The target was a Myb-like domain-containing protein from Methylobacterium.

Target sequence: MTQRGPLYTPEELERAVLMKAKGMRWKEVAEALGRPVESLKMTVSRYRRGFVSTTRLRWREERALIEREVWAGKRPCQIAREQGWNPTNLSDRMIRMGLDLEVRNEIYDHIKRAA

Starting minibinder sequence: MENLSKEEKELVKQIIRNRAEDNFVPFSNKMGVKIAKELGLAAAEVYELRQEALPEFMKLVDELLSKA

Every structure and binding outcome described here was computed, and none was measured.

With Glu21Asp and Val33Phe, the binder was predicted to bind far less avidly than the starting design, which remained the incumbent. Binder Glu21 had formed salt bridges with target Arg56 and Arg60, while Val33, further along the first helix, lay against target Glu106 and Ile107. The variant could not be placed reliably. The shorter aspartate may have fallen short of the arginines, or the phenyl ring may have been too bulky.

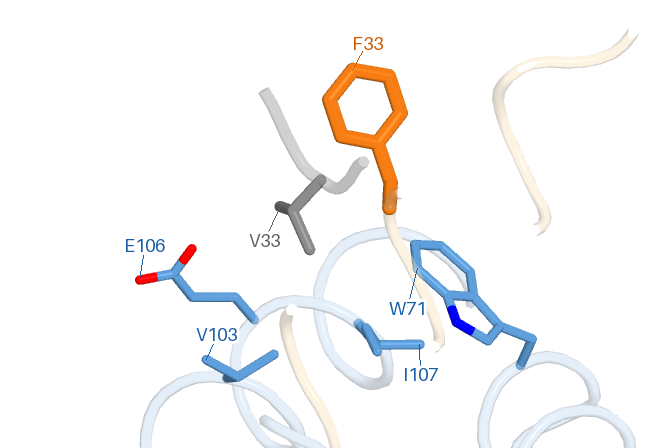
Val33Phe laid onto the earlier pose, with the old side chain gray, the new one orange, and target Trp71, Val103, Glu106 and Ile107 blue. Only one of the repeated predictions is pictured each time, with dashes for its possible hydrogen bonds; the text goes by what most predictions agree on, which may be fewer bonds.

The predicted consequence of Ile15Tyr, Asn18Trp, Lys37Thr and Tyr47Leu for complex formation was a large loss. In the incumbent, Ile15 rested on target Glu14 and Val17, Asn18 hydrogen-bonded to target Arg56, and Lys37 only grazed the surface. Tyr47, on the binder's second helix, covered target Glu67, Arg68 and Trp71. No convincing arrangement survived, perhaps because the new aromatic rings crowded the first helix off the target.

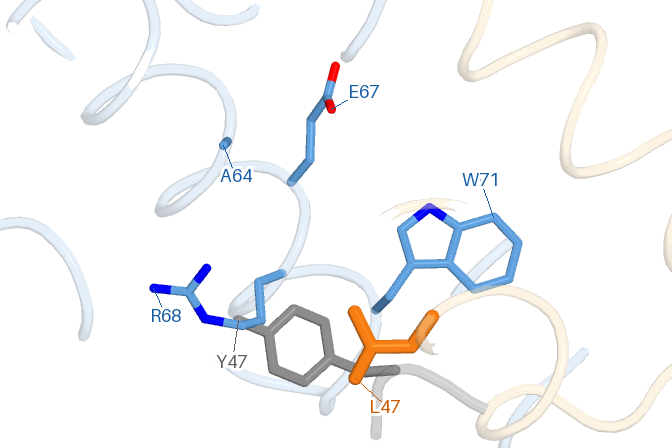
Tyr47Leu beside target Ala64, Glu67, Arg68 and Trp71.

In the variant carrying Lys37Glu and Tyr47Glu, modelled recognition of the target was better, and it became the incumbent. Binder Glu47 kept only the contact with target Arg68, whose positive charge could suit an acid. Binder Glu37 leaned on target His110 but came close to the like charge of Glu106. Elsewhere, binder Glu21 gained a salt bridge to target Arg63 and Val25 settled against the same arginine, while Asn29 lost its hydrogen bond to target Trp71. These mixed changes did not show which substitution had helped.

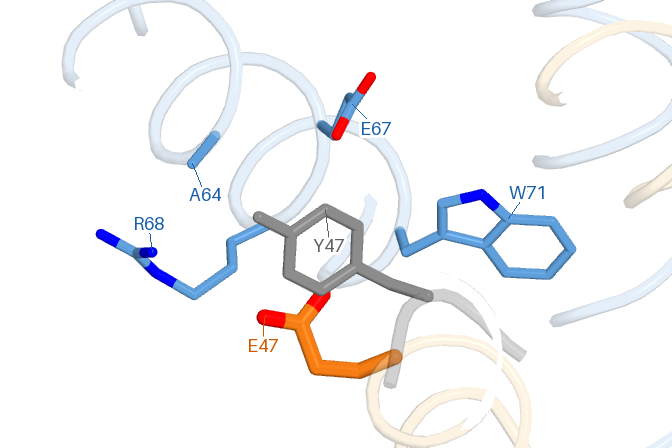
Tyr47Glu beside target Ala64, Glu67, Arg68 and Trp71.

The computed outcome of Val25Asp for engagement of the target was a large loss. Binder Val25 had sat against target Arg63 and Met97, and with aspartate there the binder found no dependable position. A nearby arginine might seem to invite an acid, but stripping water from a carboxylate beside a methionine probably cost more than any pairing returned.

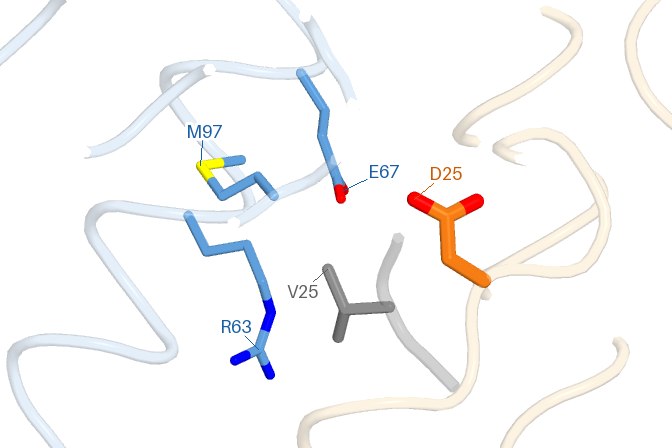
Val25Asp laid onto the earlier pose, with target Arg63, Glu67 and Met97.

As a variant of the incumbent, Ala43Trp was predicted to be a weaker binder. Ala43, on the binder's second helix, had touched target Trp71, and the indole spread onto Glu67 and Arg68 as well. However, binder Glu21 lost its salt bridge to target Arg63 and its packing against Arg60, and binder Glu47 now lay near the like charge of target Glu67. The extra bulk seemed to buy local contact at the expense of the wider fit.

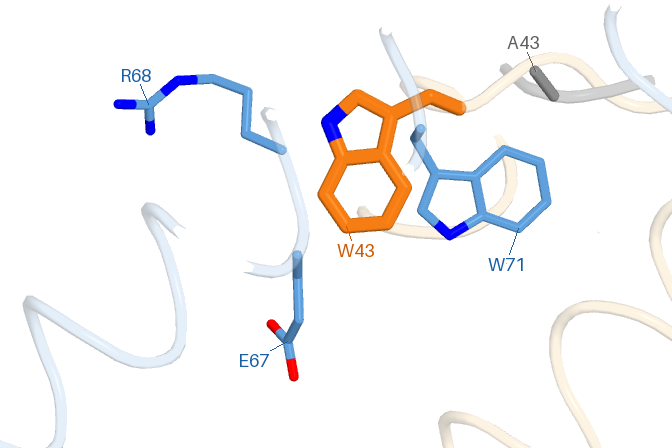
Ala43Trp with target Glu67, Arg68 and Trp71.

Predicted affinity after Glu8Tyr and Lys30Leu was greatly reduced. Binder Glu8 had merely brushed target Trp26, and binder Lys30 had lain against Gly98 in a target loop. The variant gave no trustworthy complex, which such modest contacts did not explain.

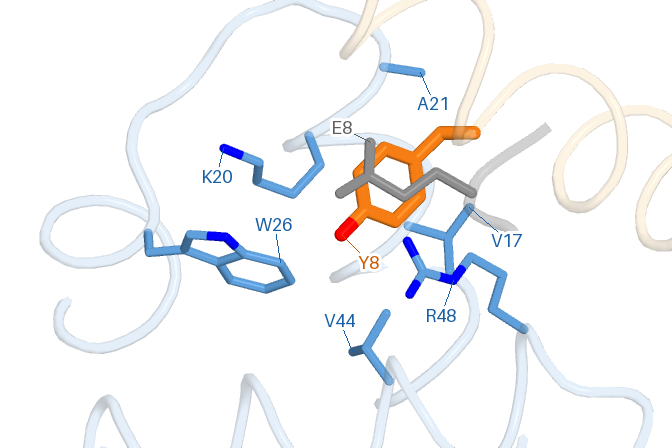
Glu8Tyr among target Val17, Lys20, Ala21, Trp26, Val44 and Arg48.

With Glu21Val, Val25Ile, Glu37Leu and Gly40Leu, the binder was expected to hold the target much less avidly. Binder Glu21 had paired with target Arg56, Arg60 and Arg63, with Val25 alongside, while binder Glu37 and the loop residue Gly40 lay by target His110. No clear binding mode emerged. Removing the acid from the arginine cluster was the obvious suspect, although the other substitutions could have contributed.

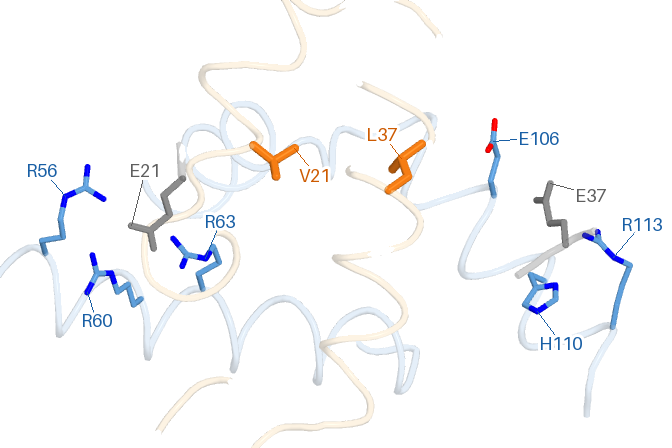
Glu37Leu and Glu21Val laid onto the earlier pose, with target Arg56, Arg60, Arg63, Glu106 and His110.

For complex formation, Leu11Phe, Asn18Trp, Val25Tyr and Lys30Thr brought a large predicted loss. In the incumbent, Leu11 met target Arg48 and Phe51, Asn18 met target Arg56, Val25 met target Arg63 and Met97, and Lys30 met target Gly98. The variant's placement was too uncertain to interpret, but three larger side chains on one helical face could plausibly have prevented close approach.

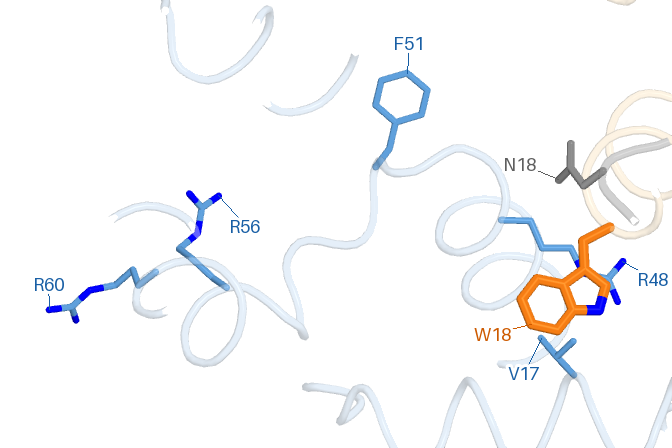
Asn18Trp with target Val17, Arg48, Phe51, Arg56 and Arg60.

In the Ala36Ser and Val46Pro variant, computed recognition was far poorer. Both binder residues had touched target Trp71, and Ala36 also reached His110. Again no reliable complex appeared. Proline lacks the amide hydrogen needed for helical hydrogen bonding and may have distorted the second helix, while serine put a hydroxyl where a methyl group had met aromatic rings.

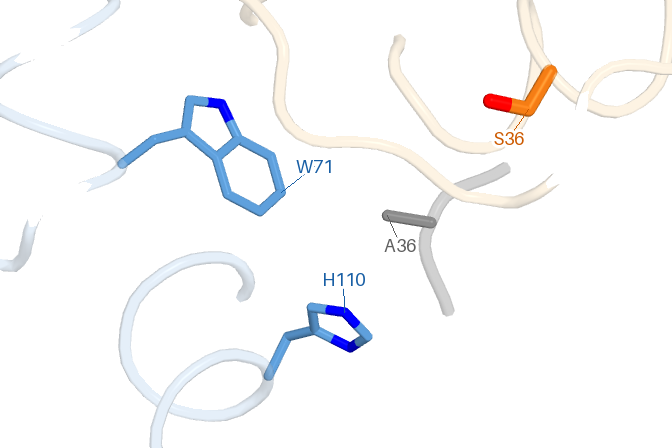
Ala36Ser laid onto the earlier pose, with target Trp71 and His110.

The predicted outcome of Leu4Gln and Gly40Glu for engagement was essentially no change, so the incumbent stayed. Binder Leu4 had touched target Lys20 and Ala21, and Gly40 had skimmed target His110, whereas neither replacement made a lasting contact. Binder Asn18 gained hydrogen bonds as Arg19 and Glu21 each gave up a salt bridge. The two loop positions appeared to be peripheral.

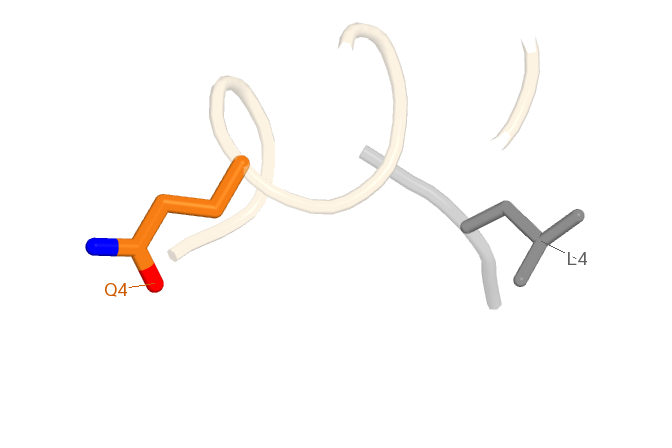
Leu4Gln with the old binder laid onto the new pose and no target residue near enough to draw.

As a variant of the incumbent, Glu37Lys was a stronger binder in the prediction, and it was carried forward. The restored lysine still lay against target His110, but no longer set a negative charge beside target Glu106, and relief of that repulsion was the likely benefit. The new incumbent differed from the start only by Tyr47Glu, which pointed to that substitution as the source of the earlier gain.

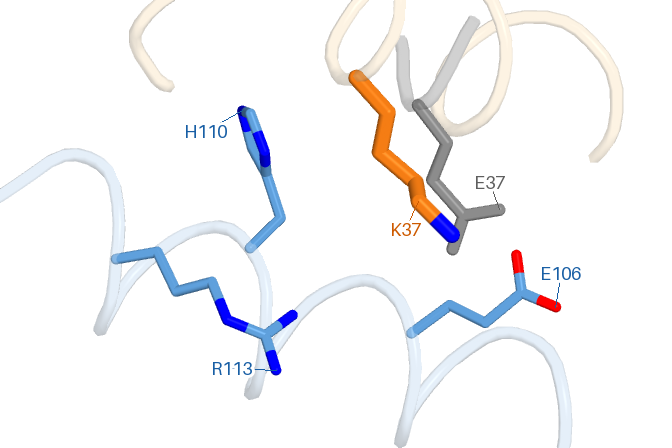
Glu37Lys with target Glu106, His110 and Arg113.

Modelled affinity after Pro26Lys, Glu47Tyr, Arg50Met and Ala68Val was improved, and all four passed into the incumbent. Binder Pro26 had touched target Met97, and lysine extended that contact to Gly98. The returning Tyr47 again covered target Glu67, Arg68 and Trp71, while Met50 traded the arginine's salt bridge with target Glu67 for packing against Trp71. Binder residue 68 made no steady contact in either form. Nearby, binder Asn29 recovered its hydrogen bond to target Trp71, and binder Lys30 paired with target Asp100. Removing a proline from the first helix and gathering nonpolar surface around the target's tryptophan were both plausible benefits, but no substitution could be credited alone.

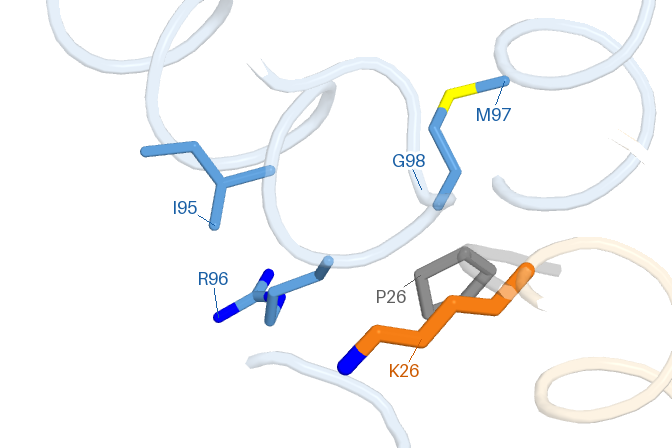
Pro26Lys with target Ile95, Arg96, Met97 and Gly98.

With Asn29Leu, the binder was predicted to bind far less avidly. Binder Asn29 had hydrogen-bonded to target Trp71 and to the backbone of Met97. Leucine, similar in size, still lay against target Gly98 and Leu99, but its side chain could make neither bond, and binder Ala36 and Lys37 lost their hold on target His110. Because the substitution came alone, it argued strongly that the amide helped set the helix in place.

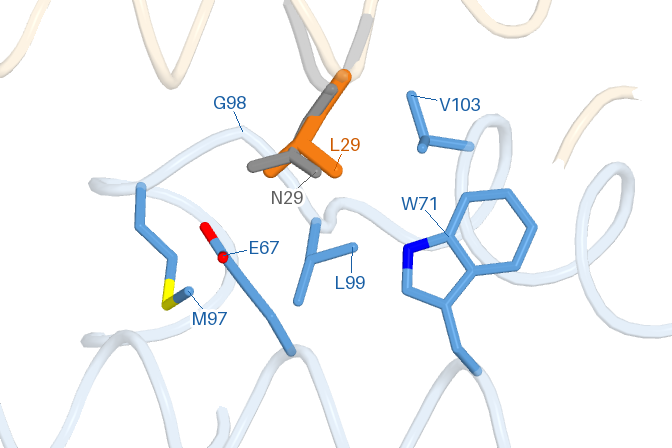
Asn29Leu among target Glu67, Trp71, Met97, Gly98, Leu99 and Val103.

The computed consequence of Val25Tyr and Met50Ala for complex formation was a loss. Binder Tyr25 reached beyond target Arg63 to Glu67 and Met97, but Ala50 gave up the methionine's contact with target Trp71, and binder Glu21 lost its salt bridge to target Arg56. Crowding by the tyrosine, uncovering of the tryptophan, or both could have been responsible.

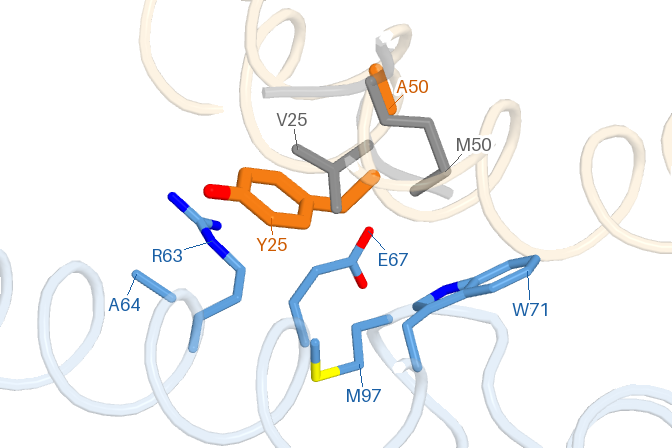
Val25Tyr and Met50Ala with target Arg63, Ala64, Glu67, Trp71 and Met97.

In the Glu7Pro and Val25Asp variant, predicted recognition was much poorer. Binder residue 7 only glanced off target Arg48 before and after, though proline may have disturbed the helix. Binder Asp25 did form a salt bridge with target Arg63, but it also approached the like charge of Glu67, and binder Glu21 lost its packing against target Arg60 and Arg63. As with Val25Asp alone, this site seemed poorly suited to an acid.

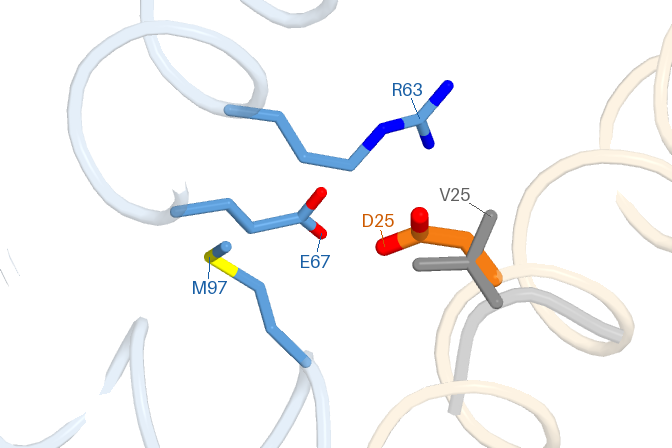
Val25Asp with target Arg63, Glu67 and Met97.

The modelled outcome of Ile15Lys and Asn18Gln for engagement was a loss. Binder Ile15 had nestled against target Glu14, Val17 and Leu18, whereas lysine offered only a salt bridge to Glu14. Binder Arg19 lost its own bridge to that glutamate, so one ion pair apparently just replaced another. Binder Gln18 stayed against target Arg56 but lacked the asparagine's hydrogen bonds.

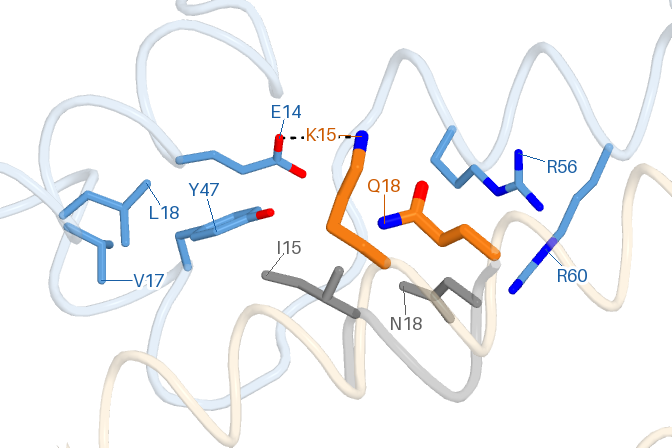
Asn18Gln and Ile15Lys with target Glu14, Val17, Leu18, Tyr47, Arg56 and Arg60.

The best design overall was therefore the incumbent carrying Pro26Lys, Arg50Met and Ala68Val, with positions 37 and 47 back at their starting residues. It was predicted to bind far better than the start, through a confidently modelled interface.

Final sequence: MENLSKEEKELVKQIIRNRAEDNFVKFSNKMGVKIAKELGLAAAEVYELMQEALPEFMKLVDELLSKV

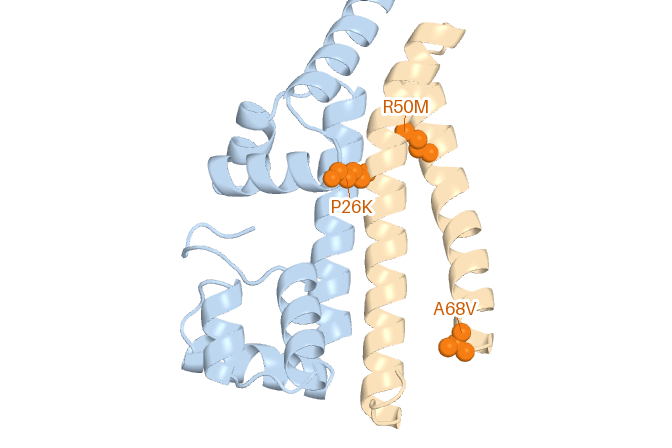
The whole final complex, with the target pale blue, the binder pale orange, and the side chains that differ from the start as orange spheres.

Taken together, the predictions favored a first helix whose chemistry tracked the target surface. Aliphatic Leu11 and Ile15 on the binder covered the patch around target Val17, with Asn18 and Arg19 bonding to target Glu14. The binder's acidic Glu21 and Asp22 faced the target's cluster of Arg56, Arg60 and Arg63. Single substitutions gave the clearest preferences: a compact nonpolar valine over an acid at binder position 25, a hydrogen-bonding amide at 29, and lysine over glutamate at 37. Binder Lys26, Lys30 and Val33 followed the target from Met97 to Ile107. On the second helix, the favored arrangement surrounded target Trp71 with a small Ala43 and the larger Val46, Tyr47 and Met50, although glutamate also served at 47.

The predictions disfavored acids beside target Glu106 or at binder position 25, a bulky ring at 43, and loss of the Asn29 hydrogen bonds. Less certainly, since these changes came in combination, they also disfavored altering Glu21, loading the first helix's contact face with aromatics, and putting proline into either helix.